# A helical minibinder on a bacterial HEPN domain protein

The starting design is a 67-residue minibinder that lays two helices against its target, a bacterial HEPN domain-containing protein. All structures and outcomes here are predictions, with no measured affinities behind them.

Target sequence: MSFDWSQYLNLAKELTDQPTTPANQEAKLRDAISRSYYAAFILARNYLRDQEGISIPKISDAHRYVWEQFKLNPHPQRQLIANNLKRLRAYRNQADYVDKFPGLAGATIIALDLSEEVISILSNL

Starting design: SYREELHLFMDDISRVLRKLYAREGMRAARRQARAFFAAADETAEAKGLLNIHADAKYQEVFGRYLN

A model of the two together, with the target as the first chain:
Amino acid sequence: MSFDWSQYLNLAKELTDQPTTPANQEAKLRDAISRSYYAAFILARNYLRDQEGISIPKISDAHRYVWEQFKLNPHPQRQLIANNLKRLRAYRNQADYVDKFPGLAGATIIALDLSEEVISILSNL
Amino acid sequence: SYREELHLFMDDISRVLRKLYAREGMRAARRQARAFFAAADETAEAKGLLNIHADAKYQEVFGRYLN
């Protein structure tokens, strides 16, 4: 049975809902943002592969490629997926690679919302 | 540019706040808005950016929920 990547969003919600020590709290919020992005990204990638038969390149930036496939389609739902993936990736880059993340708590709330919206739209395409 | 980043952030929070308002009402939306604008101000300060409060899009979203 294949892994359900929407479980990454459930994990992100759990990380946000259960505060711990102050030192661990930032790591949990950063991880919640990262999981939010990957849930949306992987489900979007799988949609392109499984429903549209699109081959996803493995040696180049697959993140950009998946975003582009949705961006190039003028349908409003596809445009919304593309915009949300782009915004989520920007937040994930901060969470994963940038030492100081001012506004982290607000960004976490946004990332959860953006990811849930992508997953919802994908299930209704 | 940073102005584009600010506007993207304002779009993000506007969508979240609209959903929260519809689900839980203005009190909940206003509470969340205060946290979002605190985050925007913190980010601007960390980046050494001035006058974000004069930005028209910032003021539009601020006025909708906070005055």

On the binder's first helix, L8, F9, D12 and V16 lie across target R87, Y91, I110 and D113, while R15 and K19 make polar contacts nearby. On the second helix, F36 covers target G106, I109 and I110, and A39, E42, T43 and A46 follow the target loop at P102 and G103. Each variant is made from the current lead, meaning the best design so far, and compared with it.

## The first helix and the isoleucine patch

What does D12K do? Binder D12 forms a salt bridge with target R87, hydrogen-bonds to Y91 and rests against I110. With lysine there, the variant ranks far lower than the starting design, and no reliable bound arrangement emerges. The likely cause is charge reversal, which sets a positive side chain against a positive arginine.

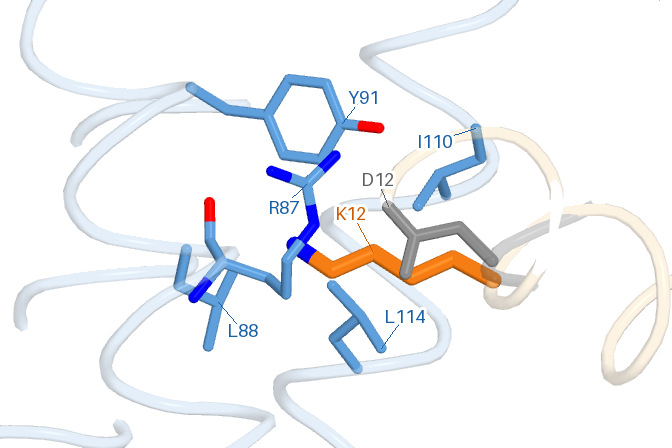
D12K laid onto the earlier pose, with the old side chain gray, the new one orange and target residues, including R87, Y91 and I110, blue. Only one of the repeated predictions is pictured each time, with dashes for its possible hydrogen bonds; only those that persist from model to model count as bonds in the text.

How do I13Y and T43V fare together? Binder I13 only grazes target I110, while T43 sits against target P102 and hydrogen-bonds to its backbone. The pair ranks lower. V43 still touches P102 but has no hydroxyl for the bond, and Y13 settles onto target G106 and I110 as binder F36 loses its hold on that patch. The tyrosine may crowd out F36, though either substitution could be responsible.

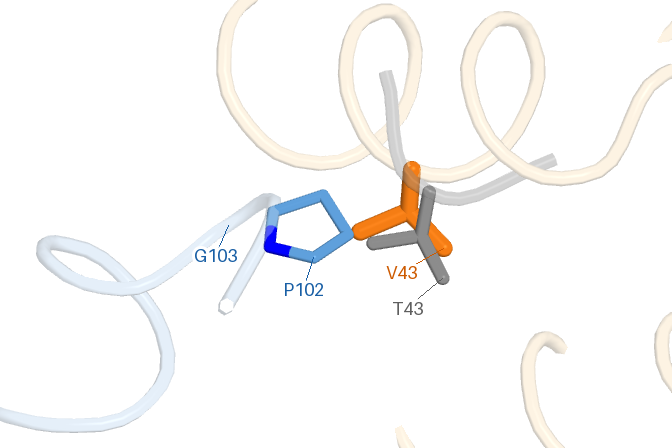
T43V beside target P102 and G103.

What happens when F36Y adds a hydroxyl to the ring? Binder F36 lies over target G106, I109 and I110. This variant ranks far lower. Y36 touches the same residues, although binder T43 no longer packs against target P102. The contacts explain little of so large a drop, but a polar group may be costly to bury against this nonpolar surface.

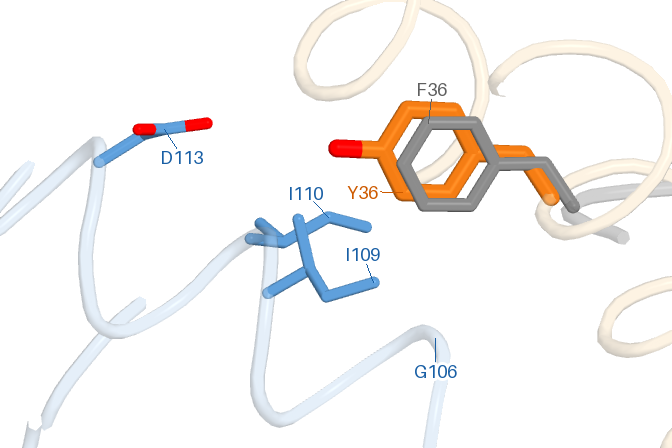
F36Y with target G106, I109, I110 and D113.

## Around target R87 and D113

What comes of combining L8F with D12G? Both original binder residues lean on target R87, and D12 also supplies the salt bridge and the hydrogen bond to target Y91. The combination ranks far lower, and its position on the target is uncertain. Glycine removes the carboxylate and tends to loosen helices, a plausible cause, but its effect cannot be separated from that of F8.

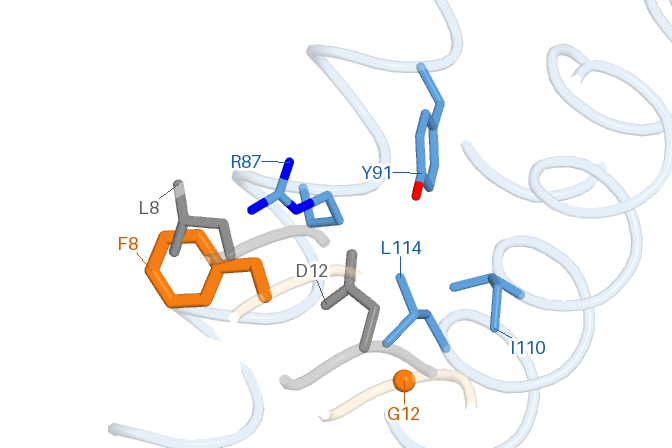
L8F and D12G with target R87, Y91, I110 and L114.

And L8Y with A39K? Binder L8 touches target R87, and A39 sits against target G103. The result ranks much lower than the current lead. Y8 keeps the contact with R87, whereas K39 finds no lasting partner. A long, flexible lysine may fit poorly beside the loop, though the tyrosine could also contribute.

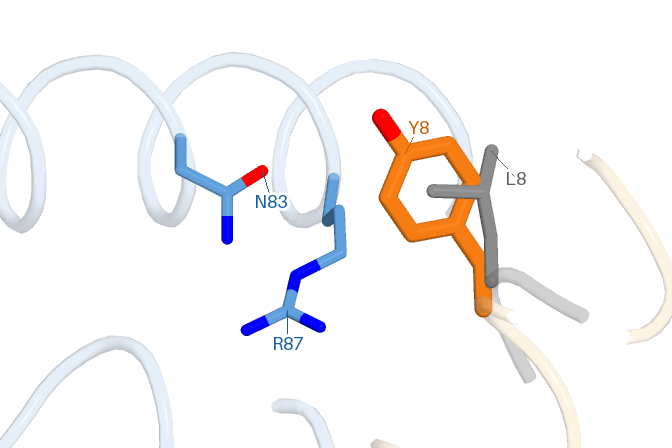
L8Y near target N83 and R87.

How does R15T compare? Binder R15 reaches out to hydrogen-bond with target N84. The threonine variant ranks lower. T15 only brushes target D113 and is probably too short to span the gap that arginine crosses.

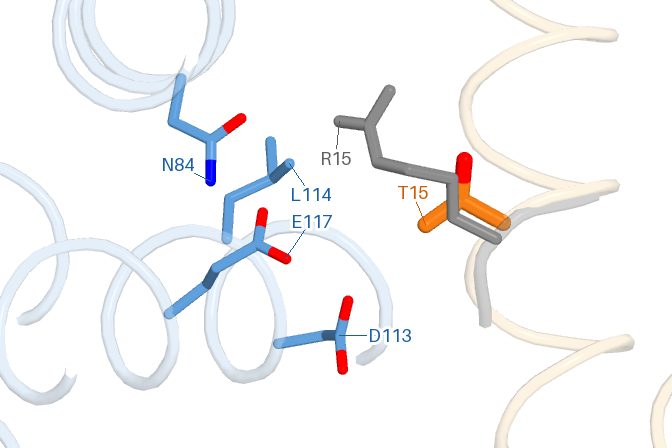
R15T with target N84, D113, L114 and E117.

What follows from V16L together with K19H? Binder V16 nestles against target I110 and D113, and K19 forms salt bridges with target D113 and E117. This pair ranks far lower, and the binder shifts on the target. L16 now meets target G106, I109 and I110, and H19 lies against I109 without the salt bridges. Binder R15 pairs with D113 instead, while F9 and F36 lose packing. Histidine is mostly uncharged at neutral pH, so the lost charge is a reasonable suspect, though this variant does not isolate it.

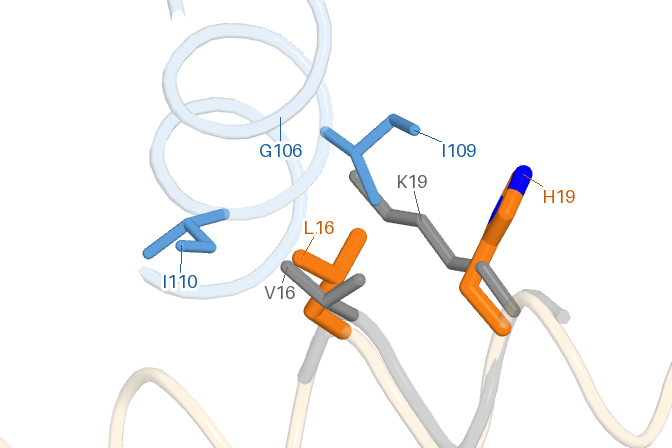
V16L and K19H near target G106, I109 and I110, with the old binder laid onto the new pose.

What if D12E keeps the charge and lengthens the side chain? Binder D12 engages target R87, Y91 and I110. Glutamate ranks lower. It retains the salt bridge and hydrogen bond, but binder F9 and V16 come away from target I110, and K19 loses target E117. The extra methylene seems to preserve local bonds at the expense of the fit along the helix.

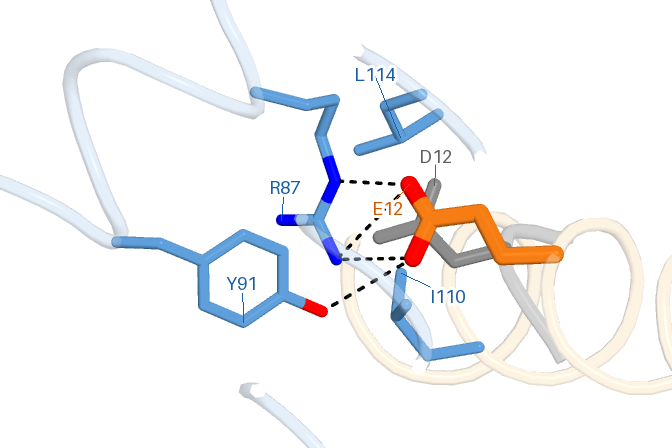
D12E with target R87, Y91, I110 and L114.

Where does L8I land? Binder L8 rests on target R87, and isoleucine is its isomer. The variant ranks far lower. I8 still touches R87, and binder R15 even gains a salt bridge with target D113, so the contacts do not explain the result. Isoleucine branches closer to the backbone, which may suit this helix less well.

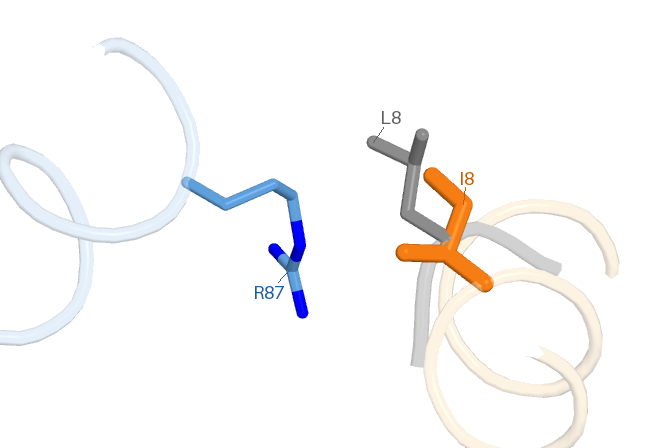
L8I beside target R87.

What is the effect of K19Y? Binder K19 pairs with the acidic target residues D113 and E117. Tyrosine ranks much lower, with no dependable placement on the target. A neutral ring presumably cannot replace a positive charge here, a reading that also fits the variant containing K19H.

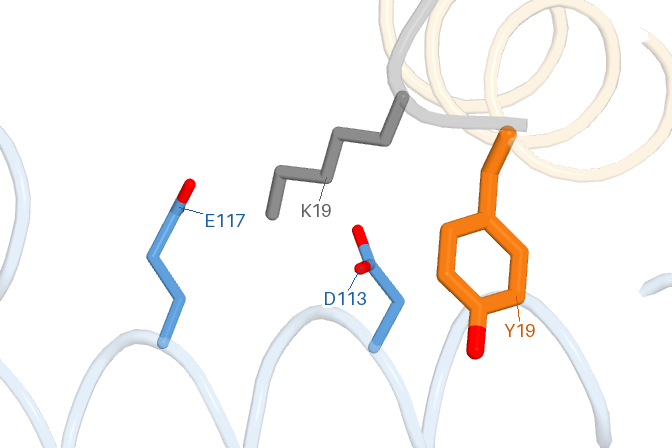
K19Y with target D113 and E117.

## The G103 loop and the R87 site

How does A39D fare? Binder A39 makes a small contact with target G103. This variant ranks higher and replaces the starting design as the current lead. D39 keeps that contact and adds a hydrogen bond to the backbone of target G106. Backbone NH groups near the start of a helix often lack partners, so the carboxylate probably helps by satisfying one.

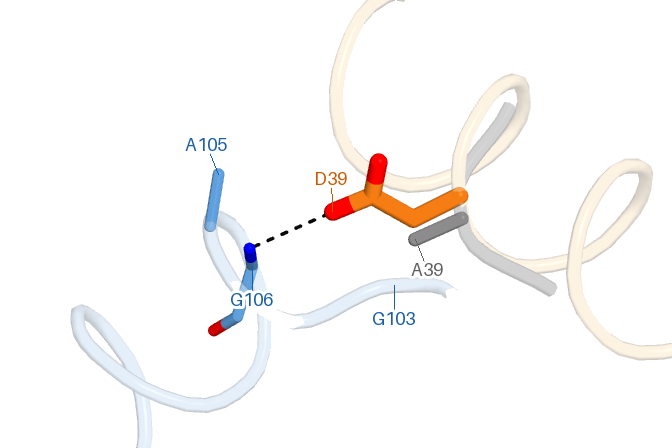
A39D with target G103, A105 and G106.

With D39 in place, what does D12L do? Binder D12 still bonds to target R87 and Y91 and touches I110. The leucine variant ranks far lower. L12 packs against R87 and I110 but makes neither polar bond. Elsewhere, binder R15 gains a salt bridge with target D113, and T43 loses its packing against target P102. Taken with the other substitutions at position 12, this suggests that filling the space is not enough without the carboxylate.

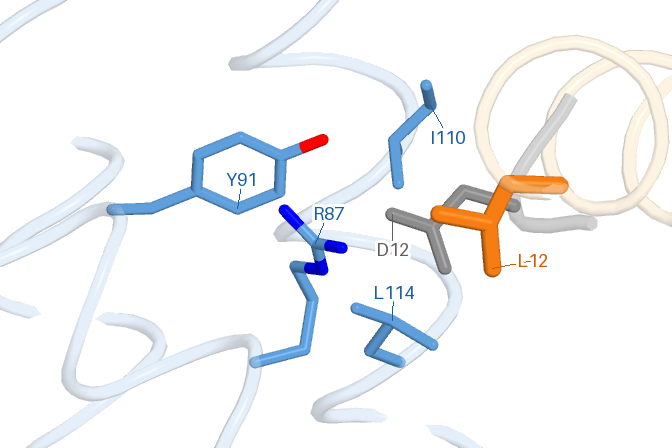
D12L with target R87, Y91, I110 and L114.

## Along the second helix

What about D39Y combined with K47Y? Binder D39 touches target G103 and bonds to the G106 backbone, while K47 has no stable contact with the target. The pair ranks higher, and both substitutions pass into the current lead. Y39 lies against target A105 and G106, and Y47 skims target Q94 and P102. Binder F9 gains contact with target Y91 and G106, and D12 packs against R87, while binder I13 and E42 lose some packing. The small target residues probably leave room for a flat ring, though this comparison alone cannot divide the credit.

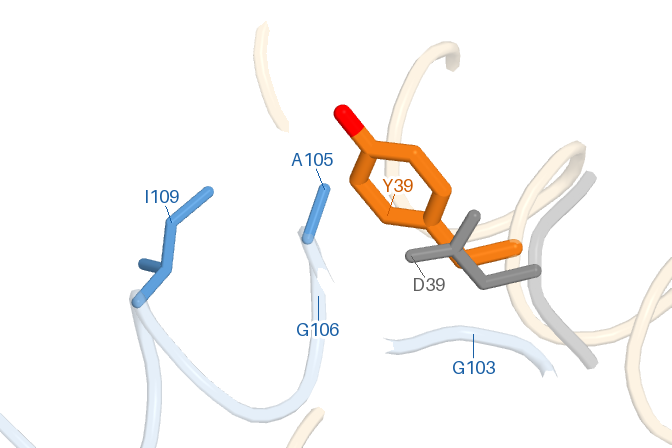
D39Y with target G103, A105, G106 and I109.

What happens if Y39D restores the aspartate while Y47 stays? Binder Y39 covers target A105 and G106. The reversal ranks lower, so the tyrosine is kept. This time D39 has no persistent target contact, binder F9 loses target G106, and binder R15 loses its links to target N84 and E117. Tyrosine at 39 therefore has an advantage of its own in this setting, probably through broader packing.

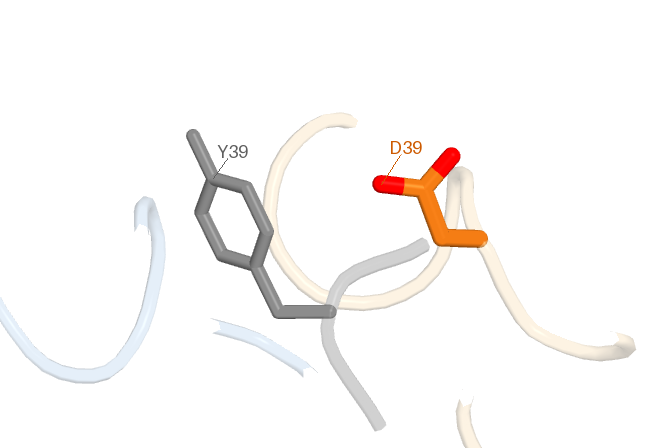
Y39D with the old binder laid onto the new pose and no target residue close enough to draw.

How does F37R compare with the current lead? Binder F37 makes no sustained contact with the target. Arginine ranks higher and is carried forward. R37 makes no such contact either, so the interface offers no direct explanation. One possibility is that a charged, helix-friendly side chain suits this part of the binder better than a hydrophobic ring.

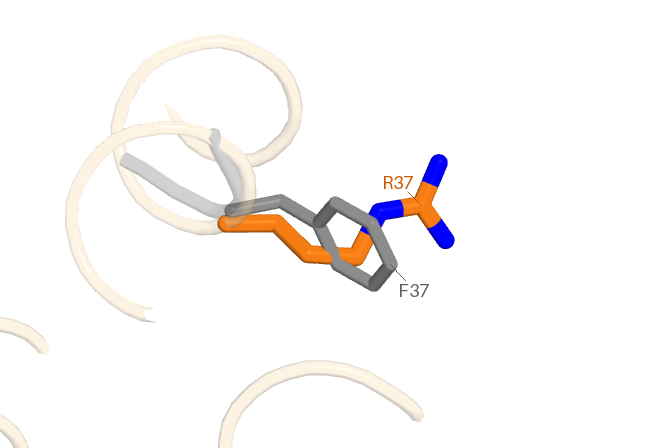
F37R, with no target residue near enough to be shown.

What do E42R and Y47H do together? In the current lead, binder E42 lightly touches target P102 and G103, and Y47 rests on P102. The variant ranks far lower. R42 only grazes P102, and H47 has no steady hold on the target. Aromatic rings pack well against proline, so losing the tyrosine contact may matter, but so may the charge reversal at 42.

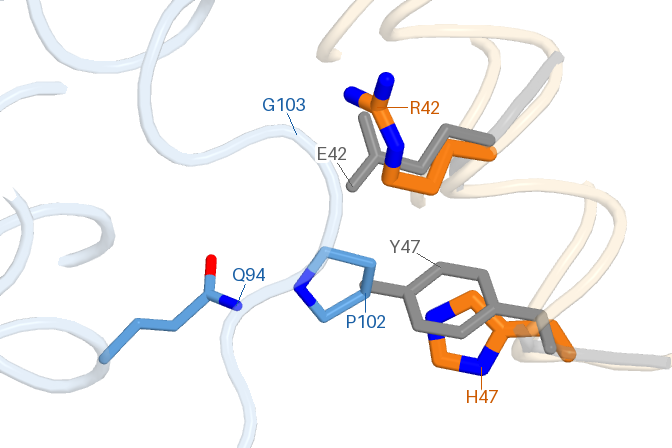
E42R and Y47H with target Q94, P102 and G103.

## Beside target I110

What does V16F do with its larger side chain? Binder V16 sits against target I110 and D113. The variant ranks about level with the current lead, which keeps its valine. F16 holds those contacts and reaches target I109, while binder F9 loses target I110. The gain and loss may simply cancel.

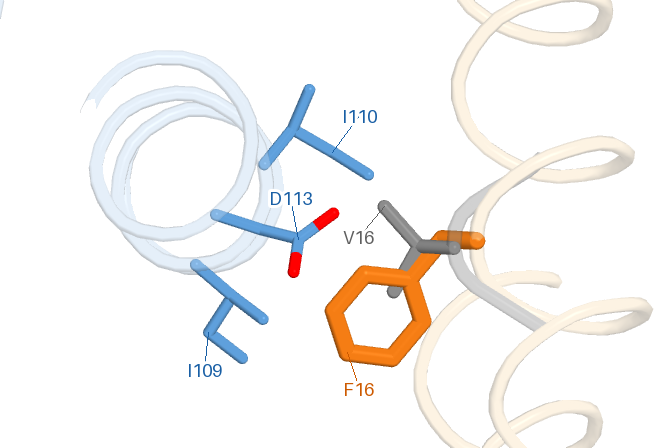
V16F with target I109, I110 and D113.

## The whole interface

The best design overall carries F37R, A39Y and K47Y relative to the start. It ranks far higher than the starting design, and its interface is predicted with confidence.

Its sequence: SYREELHLFMDDISRVLRKLYAREGMRAARRQARAFRAYADETAEAYGLLNIHADAKYQEVFGRYLN

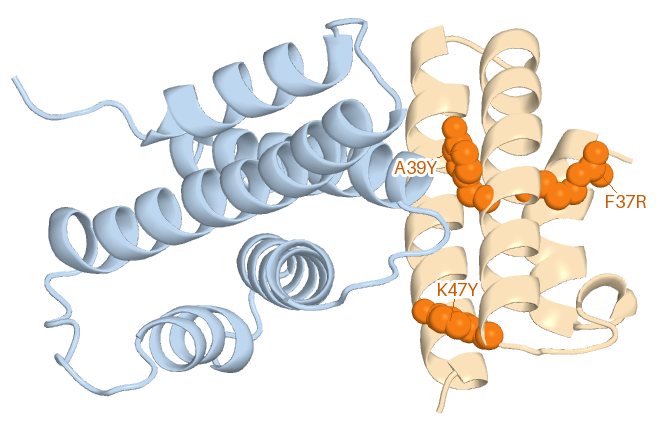
The final complex, with the target pale blue, the binder pale orange and the side chains that differ from the start as orange spheres.

What does this target want from a binder? The predictions favor matched charges on the first helix: a short acidic side chain at binder position 12 for target R87 and Y91, and lysine at 19 for target D113 and E117. Between those sites they favor nonpolar cover over target G106, I109 and I110, supplied by binder F9, V16 and F36, with phenylalanine also tolerated at 16. Leucine is preferred to isoleucine at 8, and arginine to threonine at 15.

On the second helix, they favor tyrosine at 39 against target A105 and G106, and arginine over phenylalanine at 37, away from the contacts. Binder T43, A46 and Y47 gather around target P102 in the best design, though their separate contributions are untested. The predictions argue against reversing, removing or extending the acidic group at 12, giving up the charge at 19 and adding a hydroxyl at 36.